# Side-chain requirements of a minibinder against FlgA

A binder for this site on FlgA, the flagellar basal body P-ring formation protein of Colwellia, faces a mixed chemical problem. The strands and loops of the site present nonpolar side chains alongside charged groups and backbone atoms available for hydrogen bonding. Covering the nonpolar surface releases water, which is generally favorable, but any polar group buried in the process needs a new partner.

The target sequence is: MRHINVFFIFLLLLLIEQKSATATELDSTFIEDFAHTYLTEQYPSTEEEKVRVSVAELDPRIKIKPCNIPLTANIPEKNNSINVNIKISCDESTPWQIYLSAKVEITKAIFIAKKTILKGERLDENNVELAYIATNRIRGSKLTDEAIVFGAKAKRRIGQGRAINKRSICLICKGDVVTIIAASDSFSIKTRGIALSSGNINEQIRIENSRSEKVITARVKTINQVEINL

The starting design, a helical minibinder of 89 residues, is: SEAAELLEVMDYLLDFKTDLDHAKNDAQRKEALQEFIRNLESIATTDFTHRLIAFLKRKLDEGEYVIAYRQAVKKIKKENKAVKARQAQ

In silico complex, binder last:
Amino acid sequence: MRHINVFFIFLLLLLIEQKSATATELDSTFIEDFAHTYLTEQYPSTEEEKVRVSVAELDPRIKIKPCNIPLTANIPEKNNSINVNIKISCDESTPWQIYLSAKVEITKAIFIAKKTILKGERLDENNVELAYIATNRIRGSKLTDEAIVFGAKAKRRIGQGRAINKRSICLICKGDVVTIIAASDSFSIKTRGIALSSGNINEQIRIENSRSEKVITARVKTINQVEINL
Amino acid sequence: SEAAELLEVMDYLLDFKTDLDHAKNDAQRKEALQEFIRNLESIATTDFTHRLIAFLKRKLDEGEYVIAYRQAVKKIKKENKAVKARQAQ
């Protein structure tokens, strides 16, 4: 029994020695994985923006100097390009640095016309859809919020496949019949008006009060409703 | 009813606010208050509306047109709470 216990202890020591050999190696794959992890943290995907990170392979013949402290990373020239250079640094007493090329592809979900939308047509699930577009190809204020797009009307013809933007739609359009909600903290009144200008949610527009014919400035609240504070 | 009349008062209050917002001088502010008083007189049957008119006429004589609006809002807020409380009983 004592000889069996000595053998078992010796076998455990051999296993312990094997573990240390795998934990300290710095090679091109480790550097590439470190860069990939850093970029994924710097460019996180969200529900609205999908990010894909790919790091170029280092030449496998490159010898990586050891580093006895944690590696650091930064992006020397951060821009809107899909191509980024990442600097990996070892900042110990004999410092070294490696540069890697990577691609960071960012796409954003924006609303596009599913089919041609005529002037005055309301936008809904039948005529708009989400499409993922590279962020470096998006021009102007494109709409990504369903709550702003659905229920609005096209101010002009929007061709199939074109992106929906704030300038091409109005939640309340000039000539629309609206409810004016005149409100204080504790009371409100509803009256009818006609929009004299177009606007989207939370924008201020001019309304003619249908009863009094007076012109008010009121905030677009929702479809066919504007609000003014008393 | 007092609730229905109060809604009409609130509607004319919006007109008064609109006129004040557009006014460029005190002559126009005075005209706005005078029009508000005339509109209230055309519908007044409740004690509250009569008291409001009397208050506004005092402010008109004092030349305090914007203050008249601000105080009218406060008085209407107070009356609206009272009317709601009476209706809930």
């Amino acid at each position: 029994m004592r000889h069996i216990n000595v053998f078992f202890i010796f076998l455990l020591l051999l296993l312990i020695e094997q573990k240390s050999a795998t934990a300290t190696e710095l090679d091109s794959t480790f550097i590439e994985d470190f860069a990939h992890t850093y970029l994924t943290e710097q460019y996180p995907s969200t529900e609205e923006e999908k990010v894909r990170v790919s790091v170029a392979e280092l030449d496998p013949r490159i010898k990586i100097k050891p580093c006895n402290i944690p590696l650091t990373a930064n992006i020397p020239e951060k821009n809107n390009s899909i191509n980024v250079n990442i600097k990996i640094s070892c900042d110990e007493s004999t410092p070294w640095q490696i540069y890697l090329s990577a691609k960071v592809e960012i796409t954003k979900a924006i609303f596009i016309a599913k089919k041609t939308i005529l002037k005055g047509e309301r936008l809904d699930e039948n005529n708009v859809e989400l499409a993922y577009i590279a962020t470096n190809r998006i021009r102007g204020s494109k709409l990504t919020d369903e709550a702003i797009v659905f229920g609005a009307k096209a101010k002009r013809r929007i061709g199939q496949g074109r992106a929906i933007n704030k300038r091409s739609i109005c939640l309340i359009c000039k000539g629309d019949v609206v409810t004016i909600i005149a409100a204080s903290d504790s009371f409100s009144i509803k009256t009818r008006g006609i929009a004299l200008s177009s606007g989207n949610i939370n924008e201020q527009i001019r309304i003619e009060n249908s009863r009094s014919e007076k012109v008010i400035t009121a905030r677009v609240k929702t479809i066919n409703q504007v609000e003014i504070n008393l | 009813s007092e609730a229905a009349e109060l809604l009409e008062v609130m509607d004319y209050l919006l007109d008064f606010k609109t006129d004040l917002d557009h006014a460029k001088n005190d002559a126009q502010r005075k005209e706005a208050l005078q029009e508000f008083i005339r509109n209230l007189e055309s519908i007044a049957t409740t004690d509250f509306t009569h008291r409001l008119i009397a208050f506004l006429k005092r402010k008109l004589d004092e030349g305090e047109y914007v203050i008249a609006y601000r105080q009218a809002v406060k008085k209407i807020k107070k009356e609206n709470k009272a009317v709601k409380a009476r209706q809930a009983q």

All structures and binding effects described here are predicted by computation rather than measured.

In the starting model, helix 1 of the binder runs across both nonpolar target residues, including F187, I189 and L230, and the basic residues R211 and K214. Helix 4 meets the target loop from S184 to F187. Each variant is made from and compared with the best design so far, called the reference. Substitutions always refer to the binder.

(1) The predicted effect of H22R on binding is a gain. In helix 1, H22 rests against target V215 and hydrogen-bonds to its backbone, whereas arginine keeps only the hydrogen bond. Elsewhere, binder K17 exchanges packing against target N229 for a hydrogen bond to its backbone, and binder L14 loses contact with target A182 and L230. These mixed changes do not clearly explain the gain. H22R is carried into the reference.

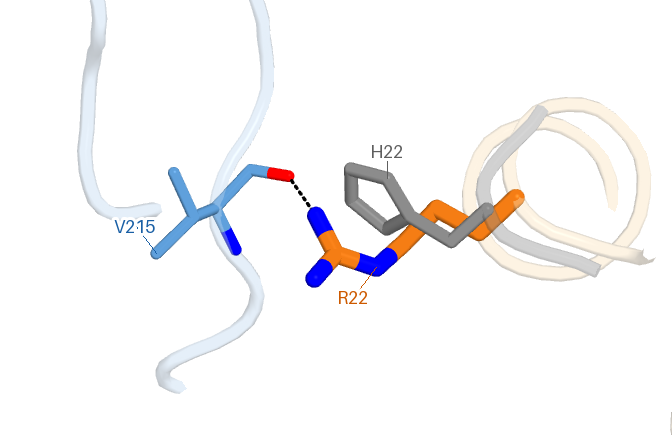
H22R beside target V215, with the old side chain in gray, the new one in orange and the target in blue. Here and below, any dashes link polar atoms that lie close in one sampled model; the discussion ignores those that don't recur across predictions.

(2) If K77R is introduced, binding is expected to be impaired. K77, in helix 4, forms a salt bridge with target D185 and lies against target F187. Arginine retains the F187 contact but loses the salt bridge despite having the same charge, which suggests that its larger guanidinium group fits poorly beside this loop. The reference is unchanged.

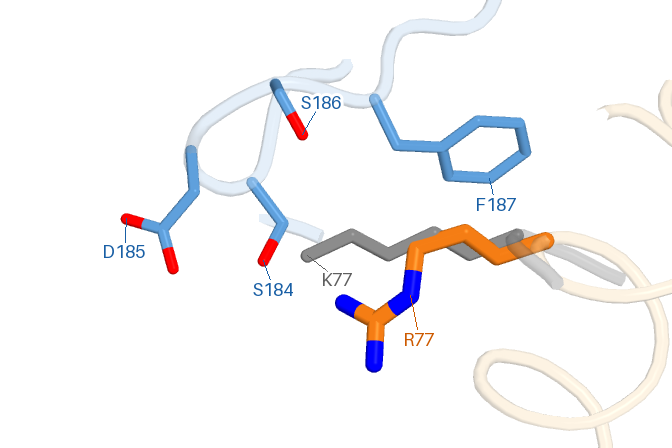
K77R with target S184, D185, S186 and F187.

(3) K77Y is modelled as probably a far worse binder. The complex has no reliable predicted arrangement, so the contacts of tyrosine cannot be compared with those of lysine at target D185 and F187. Tyrosine cannot form the salt bridge, and its rigid ring may be harder still to accommodate than arginine. The substitution is not kept.

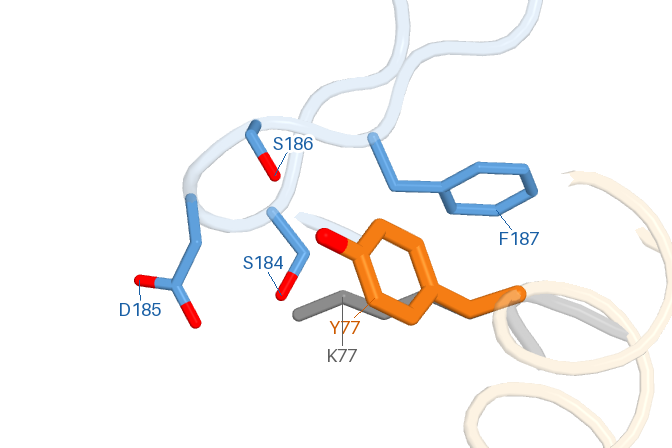
K77Y superimposed on the reference pose, with target S184, D185, S186 and F187.

(4) M10S is predicted to leave the design much less able to bind the target. M10, in helix 1, lies against target F187 and I189, and with serine in its place the binder cannot be positioned with confidence. A short, polar side chain presumably cannot cover this hydrophobic patch as methionine does. M10 stays.

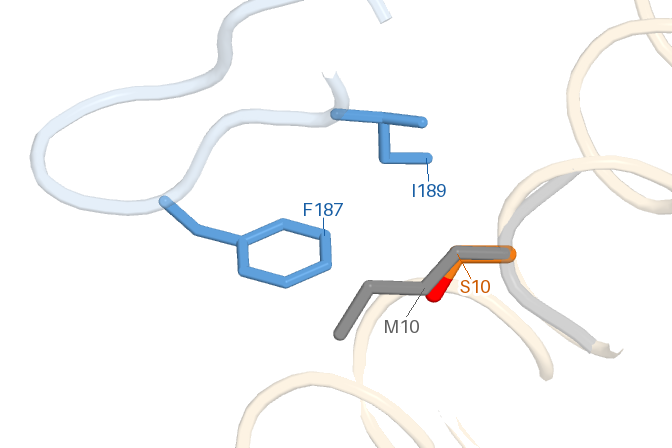
M10S overlaid on the reference pose, with target F187 and I189.

(5) For M10W, the computed result is a loss of binding. The binder adopts a different pose, in which tryptophan has no persistent contact with target F187, I189 or any other target residue. Hydrophobicity alone therefore seems insufficient at position 10, where a flexible methionine may fit a space that a broad indole ring cannot. The reference again keeps M10.

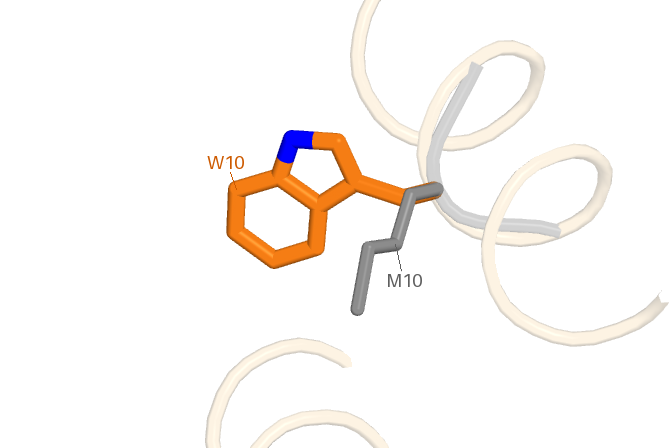
M10W, with the earlier binder superimposed on the pose of the variant.

(6) With K77G introduced, the prediction is an improvement in binding. Glycine gives up the salt bridge to target D185 and only grazes target S186 and F187. However, binder L13, V73 and I76 now settle against F187, while binder N80 ceases to do so. Taken with the arginine and tyrosine variants, this suggests that bulk at position 77 hinders the approach of neighboring nonpolar residues to the ring, and that their packing is worth more than the salt bridge. K77G joins H22R in the reference.

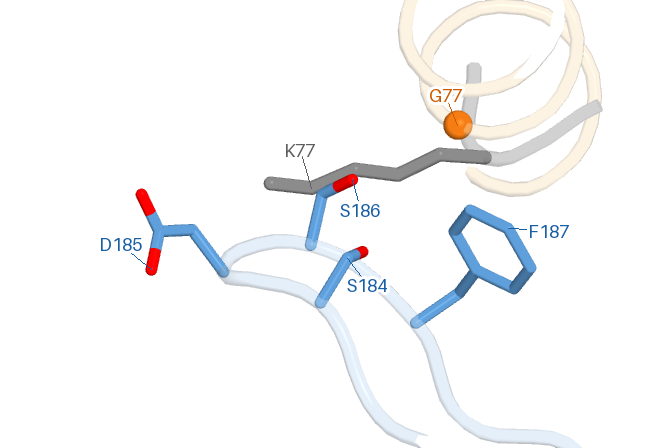
K77G with the target loop residues S184 to F187.

(7) The combination of D11Y and R22H is assessed computationally as probably a better binder. D11, in helix 1, engages target R211 through a salt bridge, packing and a backbone hydrogen bond. Tyrosine still lies against R211, but also reaches target I189 and T191 and hydrogen-bonds to the backbone of target K190. Binder E8 takes up a salt bridge with R211, and binder K17 regains its packing against target N229. Position 22 returns to histidine and keeps its hydrogen bond to the backbone of target V215. The wider reach of the tyrosine ring and hydroxyl is a plausible explanation, although neither substitution is tested alone on this reference. Both are carried forward, so the reference now differs from the start by D11Y and K77G.

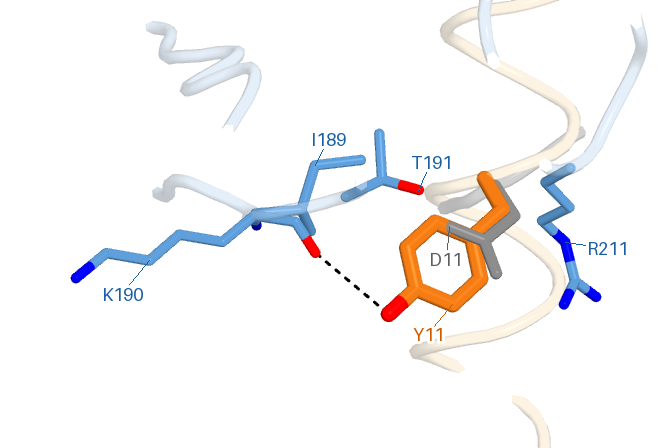
D11Y with target I189, K190, T191 and R211.

(8) K17R is expected to leave the design about as able to bind as before. K17, in helix 1, lies along target I228, N229 and L230 and hydrogen-bonds to the N229 backbone. Arginine preserves that bond and the L230 contact but loses the remaining packing. Either long, basic side chain appears adequate beside the end of the target chain, and the reference retains lysine.

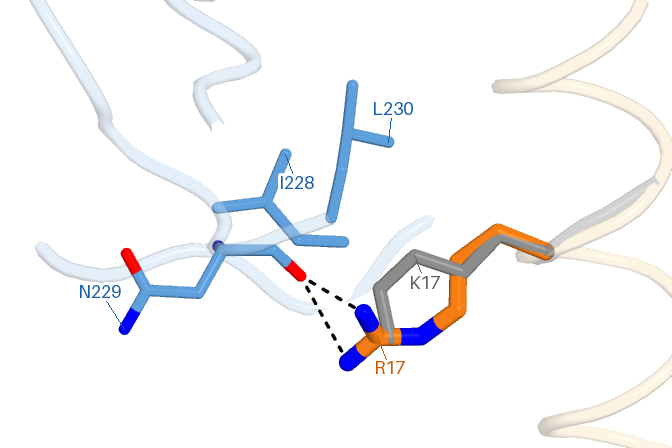
K17R with target I228, N229 and L230.

(9) The prediction for M10V together with D15E is a large loss of binding. Valine keeps the contact of methionine with target I189 but no longer reaches F187. Glutamate, also in helix 1, hydrogen-bonds to target S212 and lies against target K214, just as aspartate does. The pose shifts, and binder Y11 loses its contacts with target I189, K190 and R211, instead meeting target N209 and bonding to its backbone. Binder L13 gains contact with target L230. A poor fit of the short, branched valine would agree with the other position 10 variants, but the longer glutamate could also displace the helix, and the effects cannot be separated. Neither substitution is kept.

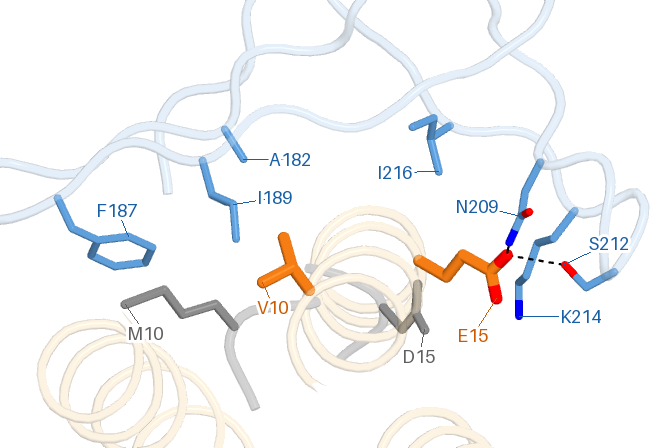
M10V and D15E with target residues including F187, I189, N209, S212 and K214.

(10) If T18F is introduced, the modelled outcome is weaker binding. Threonine and phenylalanine at this helix 1 position both rest on target K214 and I216. Binder L14 gains contact with target I189, but binder H22 loses its hydrogen bond to the backbone of target V215, and binder K17 its packing against target N229. The larger ring may push this end of the helix away from the target strands. T18 is retained.

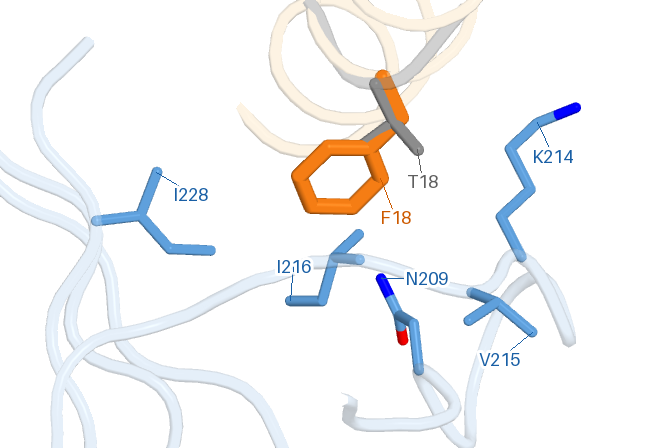
T18F with target N209, K214, V215, I216 and I228.

(11) The pair A4K and Y69M is computed to be probably neutral for binding. Position 4, in helix 1, has no lasting target contact as either alanine or lysine. At position 69, in helix 4, methionine meets target L230 as tyrosine does. Binder V73 also gains contact with L230, while binder K17 loses its interactions with target I228 and N229, and these changes may offset one another. The reference stands.

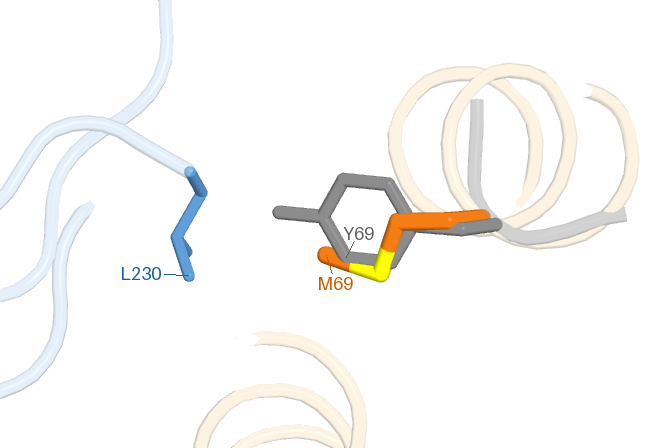
Y69M beside target L230.

(12) The L14I variant is predicted to bind about as well as the reference. L14, in helix 1, contacts target A182 and L230, whereas isoleucine contacts A182 and I189. Binder Y11 loses its hydrogen bond to target K190, and binder L13 and K17 lose contact with target F187 and I228, respectively, with little net effect. This nonpolar region seems to accept either isomer, and leucine remains in place.

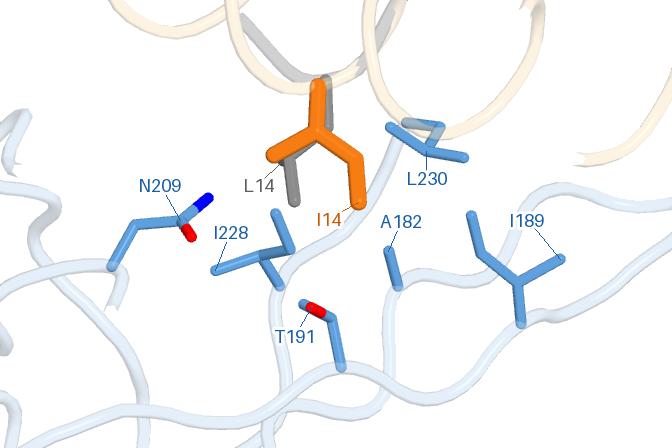
L14I with target residues including A182, I189, I228 and L230.

(13) For L14S, the predicted effect on binding is a loss. Where leucine sits against target A182 and L230, serine makes only marginal contact with these residues and with I189 and I228. Binder D15 also loses its hydrogen bond to target S212, and binder K17 and D19 their packing against target I228 and K214, respectively. The contrast with isoleucine suggests that position 14 needs nonpolar volume more than one exact shape. The variant is set aside.

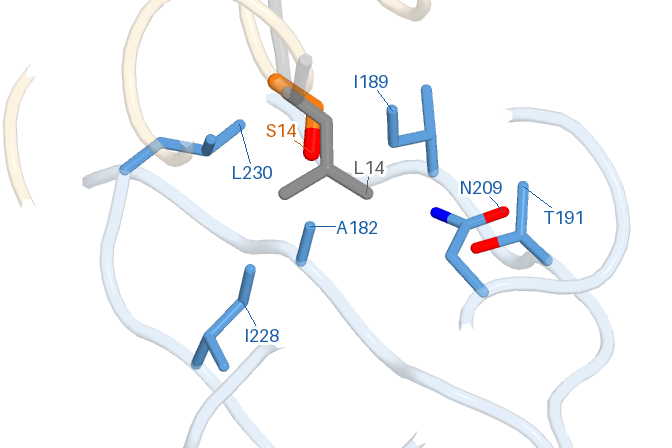
L14S with target A182, I189, T191, N209, I228 and L230.

(14) On introducing E8Y, essentially no change in binding is expected. E8, in helix 1, forms a salt bridge with target R211, while tyrosine finds no stable partner on the target. The ion pair apparently contributes little, as is common where water competes for both charges. The reference keeps E8.

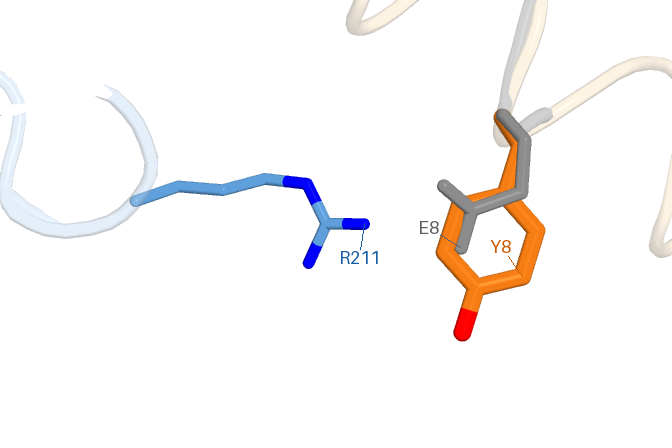
E8Y with target R211.

(15) N80A is modelled as probably a neutral change. In the reference, N80 of helix 4 only brushes target S186 and F187, and alanine is similarly peripheral to F187. Removing the amide thus seems to sacrifice little. The substitution is not carried forward.

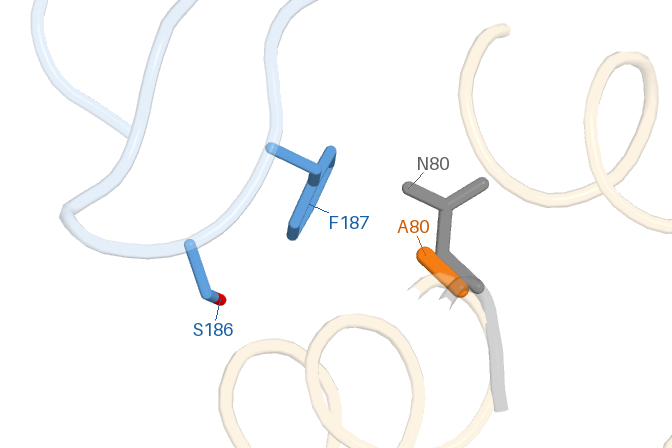
N80A with target S186 and F187.

(16) Y69I is expected to leave the design roughly as able to bind the target. Isoleucine does not maintain the contact of tyrosine with target L230. As in the variant containing Y69M, binder V73 comes into contact with L230, and binder K17 loses its interactions with target I228 and N229. V73 may therefore compensate for the missing ring. The reference is unchanged.

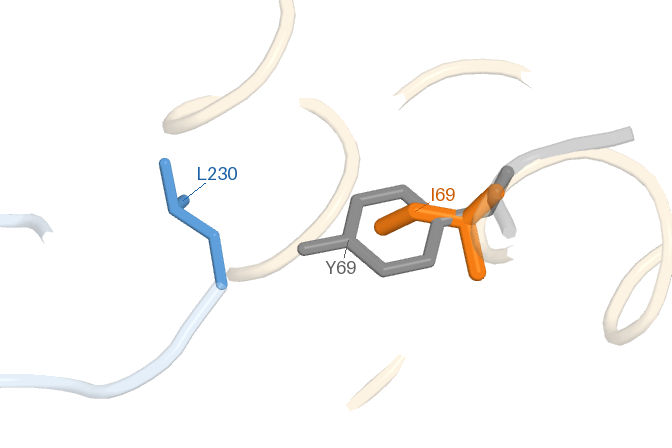
Y69I with target L230.

(17) The computed effect of L7Q on binding is no appreciable change. L7, in helix 1, makes only glancing contact with target I189, and glutamine makes none that persists. Position 7 probably lies too near the margin of the interface for this polar replacement to matter, and it is not adopted.

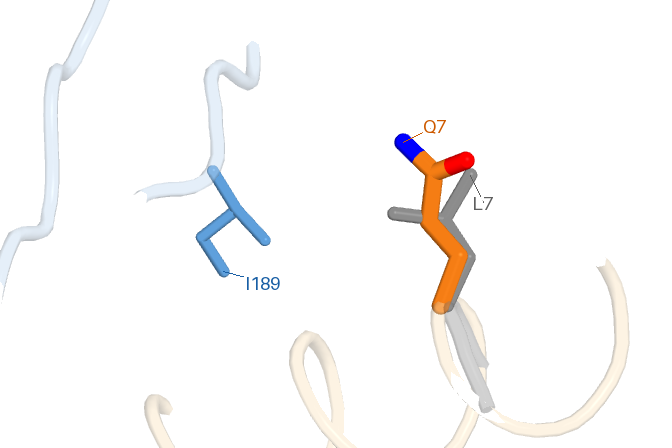
L7Q with target I189.

The best design overall is variant 7, which carries D11Y and K77G and has the original histidine at position 22. It is predicted to bind far better than the starting design, and its interface is modelled with confidence.

Its sequence is: SEAAELLEVMYYLLDFKTDLDHAKNDAQRKEALQEFIRNLESIATTDFTHRLIAFLKRKLDEGEYVIAYRQAVKKIGKENKAVKARQAQ

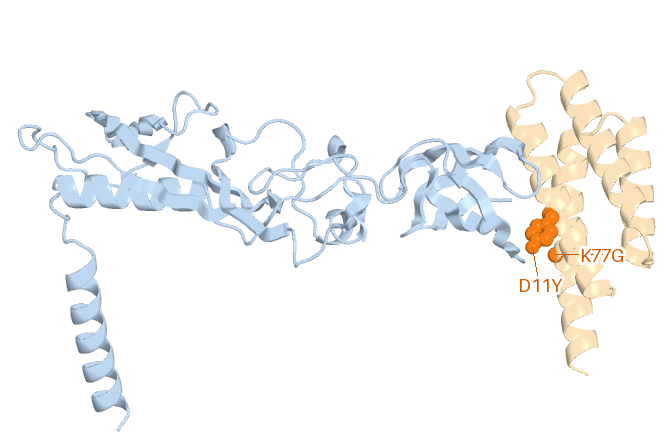
The whole final complex, with the target in pale blue, the binder in pale orange and the side chains that differ from the start as orange spheres.

The predictions favor a binder that closely covers the nonpolar target residues F187, I189, A182 and L230. Binder position 10 does best with the long, flexible methionine, and position 14 with an aliphatic residue such as leucine or isoleucine. Glycine is preferred at position 77, apparently because it lets binder L13, V73 and I76 gather around target F187. Tyrosine at position 11 combines packing with a hydrogen bond to the target backbone, although its support comes from a paired substitution.

Around this core, the favored design has polar contacts from binder D15 to target S212, from binder D19 and E35 to target K214, and from binder K17 and H22 to the target backbone. Position 17 accepts lysine or arginine, and histidine and arginine both supply the hydrogen bond at position 22. Positions 4, 7, 8, 69 and 80 tolerate the replacements examined. The predictions disfavor serine at positions 10 and 14, the pairing of M10V with D15E, and added bulk at positions 10, 18 and 77. On this surface, well-fitted nonpolar contact appears to matter more to predicted binding than preserving the salt bridges to target D185 or R211.